Stepwise mutation of an antibody Fv against a peptidyl-prolyl cis-trans isomerase

The target was a peptidyl-prolyl cis-trans isomerase: MTVVTTESGLKYEDLTEGSGAEARAGQTVSVHYTGWLTDGQKFDSSKDRNDPFAFVLGGGMVIKGWDEGVQGMKVGGVRRLTIPPQLGYGARGAGGVIPPNATLVFEVELLDV

The starting Fv, numbered sequentially along each chain, was: VH: QVQLQESGPGLVKPSETLSLTCTVSGFLGYFEFWHWVRQAPGKGLEWLGVISAFGISYYNTPFTSRLTISVDTSKNQFSLKLSSVTAADTAVYYCARINTSSRSHWGQGTLVTVSS VL: EIVLTQSPDFQSVTPKEKVTITCRASQSVSKNLHWYQQKPDQSPKLLIKHASTLLSGIPSRFSGSGSGTDFTLTINSLEAEDAATYYCQQLNNYPITFGQGTKLEIK

The predicted pose of the binder on its target:
Amino acid sequence: MTVVTTESGLKYEDLTEGSGAEARAGQTVSVHYTGWLTDGQKFDSSKDRNDPFAFVLGGGMVIKGWDEGVQGMKVGGVRRLTIPPQLGYGARGAGGVIPPNATLVFEVELLDV
Amino acid sequence: QVQLQESGPGLVKPSETLSLTCTVSGFLGYFEFWHWVRQAPGKGLEWLGVISAFGISYYNTPFTSRLTISVDTSKNQFSLKLSSVTAADTAVYYCARINTSSRSHWGQGTLVTVSS
Amino acid sequence: EIVLTQSPDFQSVTPKEKVTITCRASQSVSKNLHWYQQKPDQSPKLLIKHASTLLSGIPSRFSGSGSGTDFTLTINSLEAEDAATYYCQQLNNYPITFGQGTKLEIK
């Protein structure tokens, strides 16, 4: 259980190490996630809807902290991501729910690659 | 319940810009992707492009020079502009939420005719 | 880009019979292959996600199978209301692509 800080400023911690296939850039991956602000306020969760989320990893369609932070996870794993604003929604924030310059915390469970 | 509704002019002159807006009610989450798909009369479905809630987009290759998709999250709207249209751009245009891990939601579609 | 080829393009079918529609991908899409139904003057409706997962509210006579490049949609006992055009669709890679469609009509 070690928090890693990457050169981009992303922090991640494997809460559960997966045993399945490894997520690599260029793959479509399927995840469950929960996202919080640093004050503990939950702003979104796929688990609340029982509605897994799929995206092309490294494809630039999700925030940068996700495209970096999900790489190297293995199926069955749970990773906590602490995403500084420059890797998240920046100075703009998002949808009236994520304030400007917010640091975001996610728990991401990799379901399939 | 999520509903999508296309709006915009049904008639556009050749060489001009086709412009449509999709209004979304019942927002499902901030990680959603918003798509435009069209269908020429009697033809199959043709994917045009996608935008995230925060303006990151990907356009289908034939359209990269003519297509702009934009989003206004404060209004729950995203839009399509297709420049330099010809008769080949006559189609029913759908806005949609397409996600391989969840439900899809489609607008009713709007016919846009390109004619003098 | 991943090309999806459906077969057949058109089929006239007797009620109560089994119908099989295939979709072949030009390269592997894993299980990221989805099936839509479109009735005349209607929007496409998702039937099956991830090759084989039937959506809530879709009749159990519909099923899907396959992975990689070869996929099948099956209607085990065709009903008159199943007359429609069916499309496969992949989101393994951008751009998203659809098959050319399979039109089913009732004899």

Every structure and binding effect described here was computed rather than measured.

The first step was the light-chain mutation Y94A, which greatly reduced predicted binding. Tyr94, in CDR-L3, had rested against target Met61. With alanine the complex could not be modelled reliably, so no new contacts could be examined, although removing the ring plausibly took away useful nonpolar packing. The starting design remained the reference, the best design so far and the basis for the next mutation.

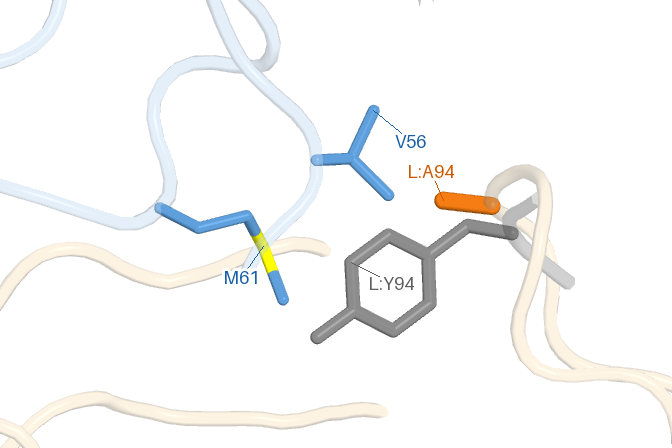
Light-chain Y94A, with the old side chain in gray, the new one in orange, and target Val56 and Met61 in blue. Only one of the repeated predictions is pictured each time, with dashes for its possible hydrogen bonds; the description keeps to bonds found in a majority of the models.

Heavy-chain A53T, in CDR-H2, was favored by the calculation and entered the reference. Neither residue made a consistent contact with the target. Elsewhere, heavy-chain Ile56 gained packing against target Val62 and light-chain Lys31 formed a salt bridge with target Asp112, while heavy-chain Glu32 came near the like charge of target Asp51. The benefit may have been indirect, arising from a shift in how the antibody sat.

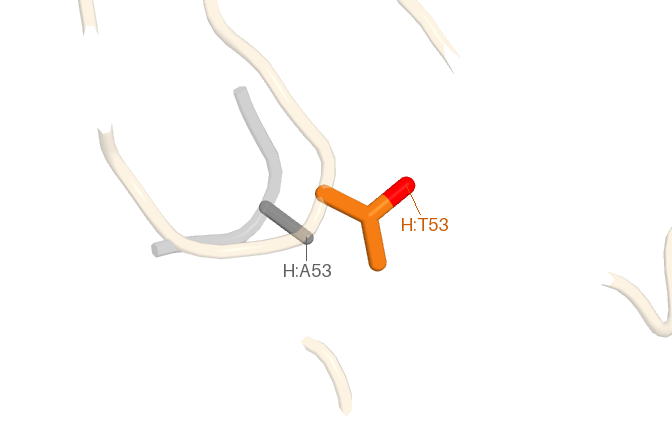
Heavy-chain A53T, with no target residue near enough to be shown.

Light-chain L91D scored far below the reference. Leucine and aspartate at this CDR-L3 position both made a backbone hydrogen bond to target Thr28, so the contacts did not explain the loss. One possibility was the cost of placing a charge in surroundings suited to a hydrophobic side chain.

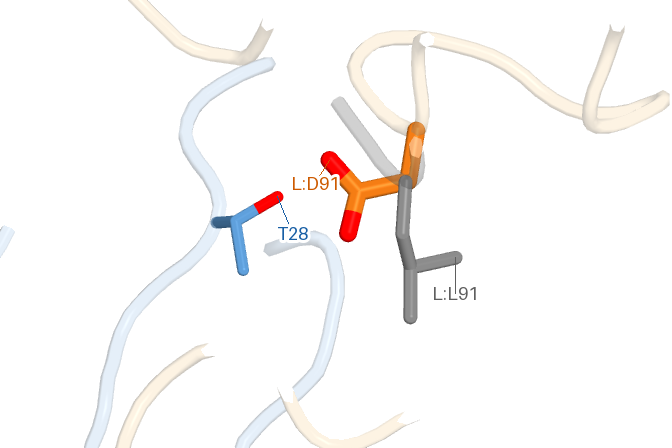
Light-chain L91D beside target Thr28.

The next step, heavy-chain Y30R in CDR-H1, was predicted to be harmful. Tyr30 had lain against target Phe43, Asp44 and Val97, with a backbone hydrogen bond to Asp44. Arginine kept only the packing against Asp44, and a new hydrogen bond from heavy-chain Asn99 to the backbone of target Pro52 did not compensate. A flexible, charged side chain seemed a poor substitute for a ring on this partly nonpolar surface, even beside an acid.

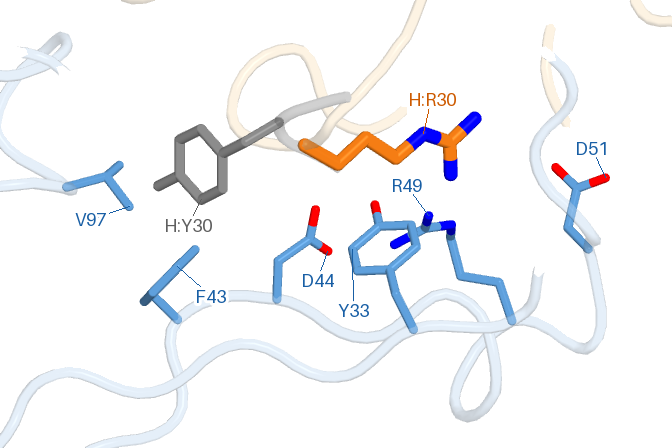
Heavy-chain Y30R among target residues including Phe43, Asp44 and Val97.

With light-chain N32H, predicted binding improved, and the mutation was carried forward. Asn32, in CDR-L1, had only grazed target Thr28. Histidine lay against that residue and hydrogen-bonded to its backbone, suggesting that the larger, still polar side chain bridged a gap that asparagine had left open.

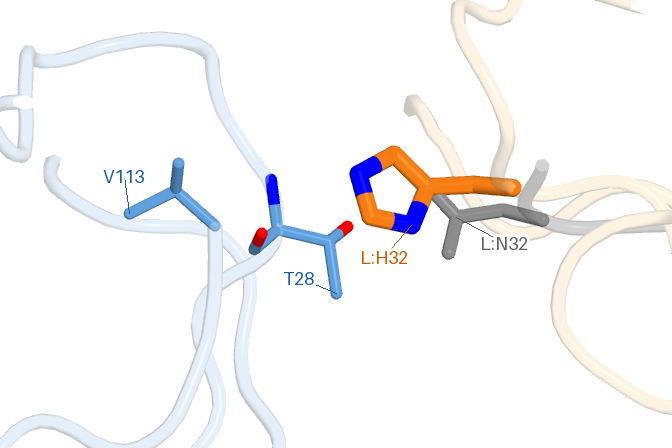
Light-chain N32H with target Thr28 and Val113.

The calculation disfavored heavy-chain F33Q. Phe33, in CDR-H1, had nestled against target Phe53, Phe55 and Met61, whereas glutamine made only glancing contact with these residues and their neighbors. A polar amide probably could not cover this hydrophobic patch as the phenyl ring had.

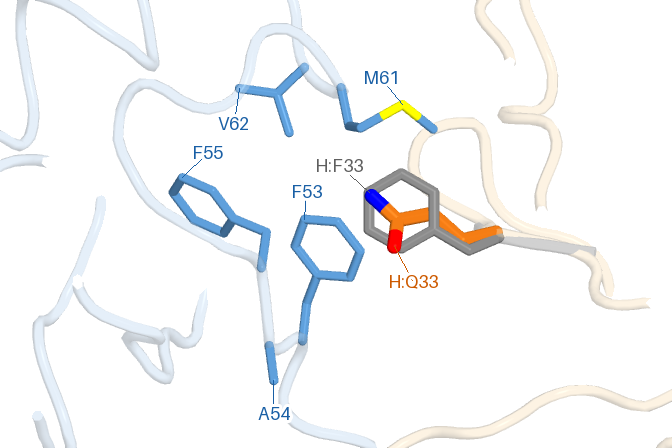
Heavy-chain F33Q facing target Phe53, Ala54, Phe55, Met61 and Val62.

In the same loop, heavy-chain G29Q was expected to hurt binding severely. Gly29 had lightly touched target Asp44 and Arg49, and glutamine found no lasting partner. Heavy-chain Tyr30 also lost its packing and backbone hydrogen bond with target Asp44, and light-chain Lys31 lost a hydrogen bond to the backbone of target Val113. Glycine permits backbone angles that strain other residues, so its replacement may have distorted the loop.

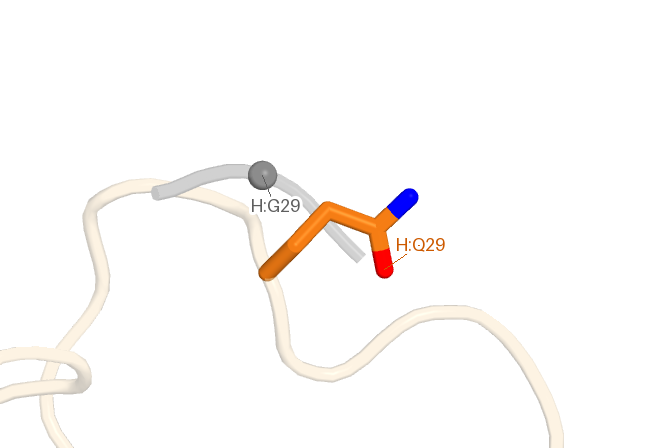
Heavy-chain G29Q, with the earlier binder superimposed on the new pose and no target residue close enough to draw.

Heavy-chain E32Q and light-chain N93S were then introduced together. The E32Q/N93S design scored above the reference and replaced it. Glu32 had formed a salt bridge with target Arg49 but also lay near target Asp51, and the neutral glutamine merely brushed these residues and target Phe53. Relief of repulsion may have outweighed the lost salt bridge. In CDR-L3, the serine exchanged a marginal contact with target Gly26 for one with Val56. Neither mutation was tried alone, so neither could be given the credit.

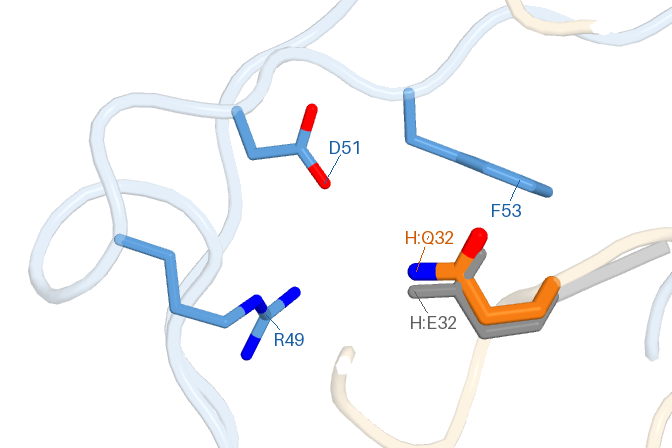
Heavy-chain E32Q near target Arg49, Asp51 and Phe53.

Heavy-chain Y30L reduced predicted binding. Leucine preserved the backbone hydrogen bond to target Asp44 and the packing against Asp44 and Val97, and it also reached target Phe43, so the contacts offered no clear cause. Taken with Y30R, the result suggested that this position benefited from something particular to tyrosine, such as its flat ring.

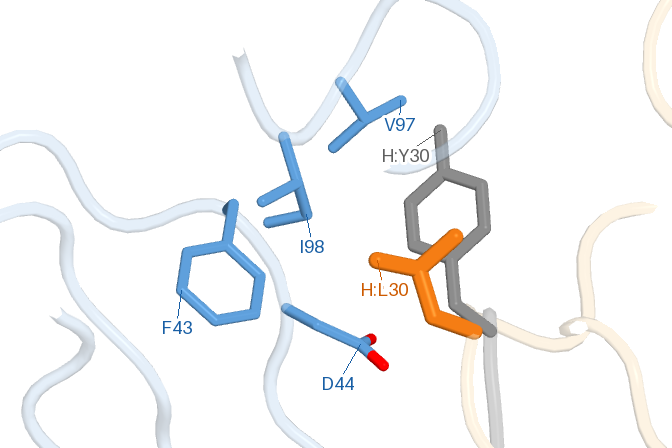
Heavy-chain Y30L with target Phe43, Asp44, Val97 and Ile98.

In CDR-H3, heavy-chain S102R scored below the reference. Ser102 had sat against target Asp51 and hydrogen-bonded to it. Arginine formed no salt bridge with that acid, instead bonding to the backbone of target Asn50 and leaning on Pro52. The long side chain apparently overshot a partner that the short hydroxyl group reached well.

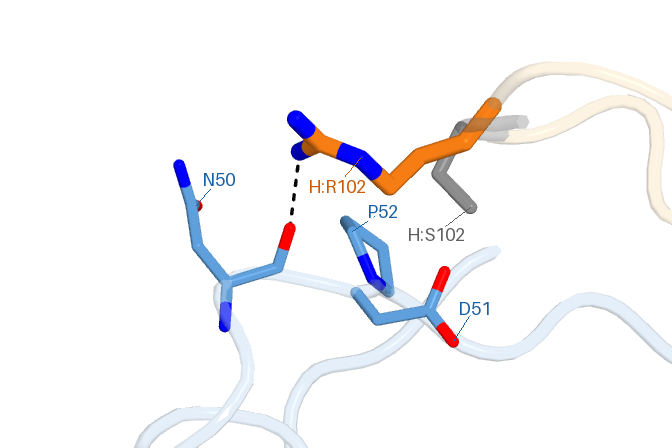
Heavy-chain S102R alongside target Asn50, Asp51 and Pro52.

The following step combined heavy-chain F31V with light-chain Y94M, and F31V/Y94M was strongly disfavored by the calculation. Phe31 had fitted into an aromatic cluster of target Tyr33, Phe53, Trp66 and Phe106, and the shorter valine no longer reached Phe106. Methionine lost the contact that Tyr94 had made with target Val56. Contacts also shifted elsewhere: heavy-chain Ser52, for example, gained a hydrogen bond to the backbone of target Met61, while light-chain Asn92 lost its backbone bond to target Thr28. Removal of either ring, or both, could have been responsible.

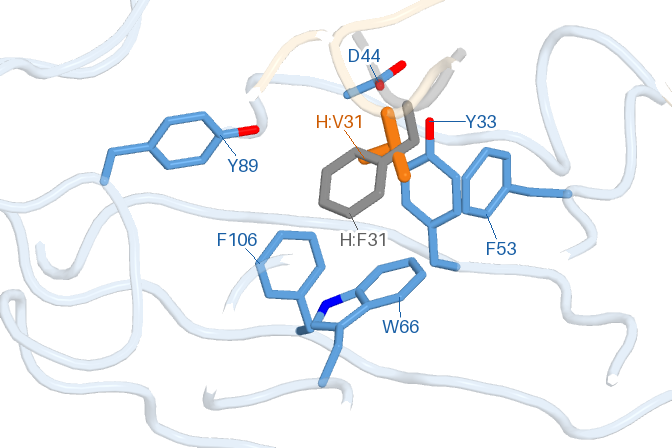
Heavy-chain F31V amid target residues including Tyr33, Phe53, Trp66 and Phe106.

Heavy-chain L28I left predicted binding essentially unchanged and was not retained. Both isomers made a backbone hydrogen bond from CDR-H1 to target Arg49, an interaction that presumably depended little on side-chain branching.

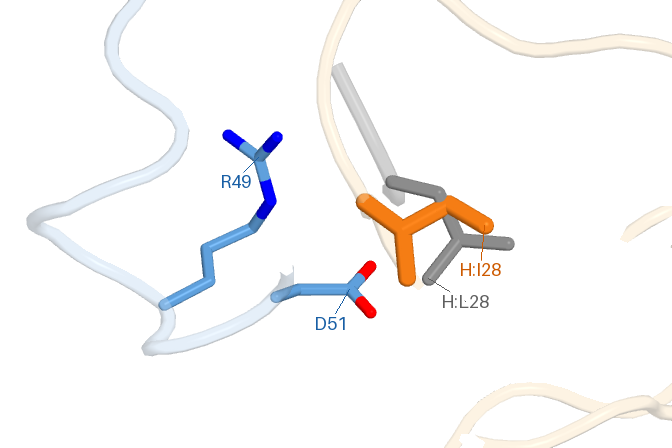
Heavy-chain L28I near target Arg49 and Asp51.

Heavy-chain R103K, in CDR-H3, was predicted to be harmless but offered no gain, so the reference stood. Arg103 had only skimmed target Asp51, and lysine made no persistent contact, consistent with a peripheral position. A hydrogen bond from heavy-chain Asn99 to target Asp51 disappeared without evident cost.

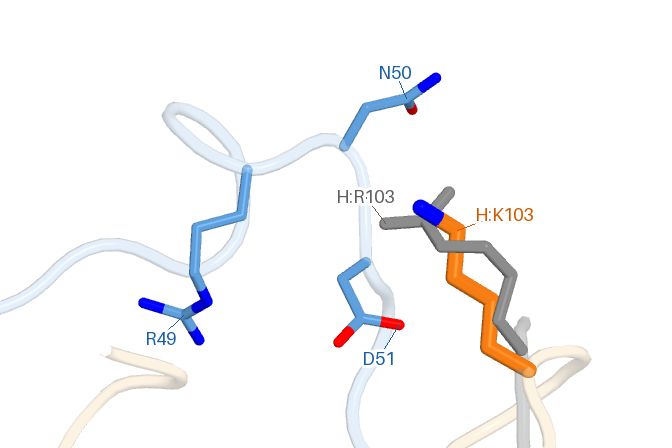
Heavy-chain R103K with target Arg49, Asn50 and Asp51.

Nearby, heavy-chain S101D was expected to hurt binding. Ser101 had hydrogen-bonded to target Ser30 and rested on target Pro52. Aspartate kept the bond but packed against Ser30 instead, and heavy-chain Asn99 again lost its bond to target Asp51. Giving up the proline contact and partly shielding a charge from water were plausible costs.

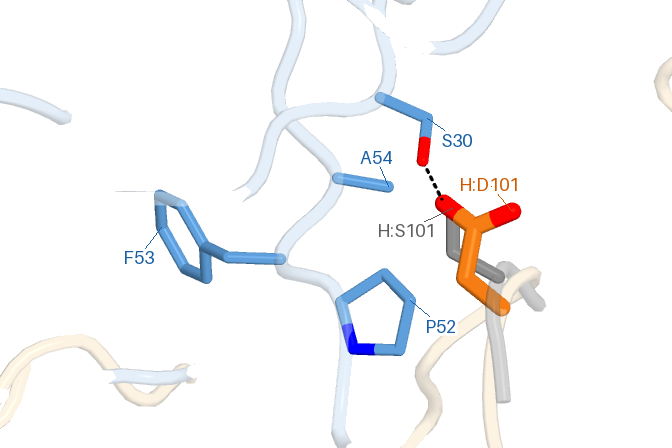
Heavy-chain S101D beside target Ser30, Pro52, Phe53 and Ala54.

At the same position, heavy-chain S101A improved predicted binding and was kept. Alanine gave up the hydrogen bond to target Ser30 but packed against both target Pro52 and Ala54. The site therefore seemed to prefer a small nonpolar group to a polar or charged one. Heavy-chain Asn99 lost its bond to target Asp51 here too, making that loss an unlikely explanation for the aspartate result.

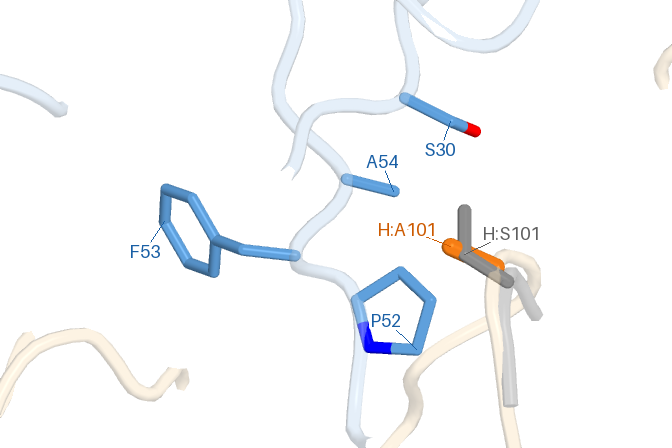
Heavy-chain S101A beside target Ser30, Pro52, Phe53 and Ala54.

The best design overall carried heavy-chain A53T/E32Q/S101A and light-chain N32H/N93S. It scored far above the starting design, and its interface was predicted with confidence. Its sequence was: VH: QVQLQESGPGLVKPSETLSLTCTVSGFLGYFQFWHWVRQAPGKGLEWLGVISTFGISYYNTPFTSRLTISVDTSKNQFSLKLSSVTAADTAVYYCARINTASRSHWGQGTLVTVSS VL: EIVLTQSPDFQSVTPKEKVTITCRASQSVSKHLHWYQQKPDQSPKLLIKHASTLLSGIPSRFSGSGSGTDFTLTINSLEAEDAATYYCQQLNSYPITFGQGTKLEIK

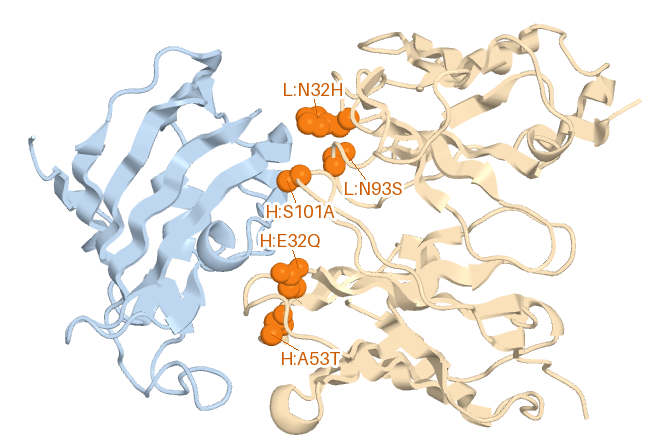
The final complex, with the target in pale blue, the binder in pale orange, and side chains that differ from the start as orange spheres.

Overall, the predictions favored a binder that met the target's hydrophobic surfaces with aromatic rings. Heavy-chain Phe31 occupied the cluster of target Tyr33, Phe53, Trp66 and Phe106, and heavy-chain Phe33 covered target Phe53, Phe55 and Met61. Heavy-chain Tyr30 lay against target Asp44 and Val97, and light-chain Tyr94 against target Val56 and Met61. Heavy-chain Phe54 and Ile56 added packing, and salt bridges joined heavy-chain Arg97 to target Asp51 and light-chain Lys31 to target Asp112, although these positions were never varied.

Around this core, the calculation preferred small heavy-chain residues: glycine at 29, alanine at 101 against target Pro52 and Ala54, and serine at 102 for bonding to target Asp51. It also favored light-chain His32 against target Thr28, heavy-chain Thr53, and the pairing of heavy-chain Gln32 with light-chain Ser93, while tolerating conservative mutations at heavy-chain positions 28 and 103. The predictions argued against replacing the interface rings, putting long side chains at heavy-chain positions 29 or 102, and introducing aspartate at light-chain position 91 or heavy-chain position 101.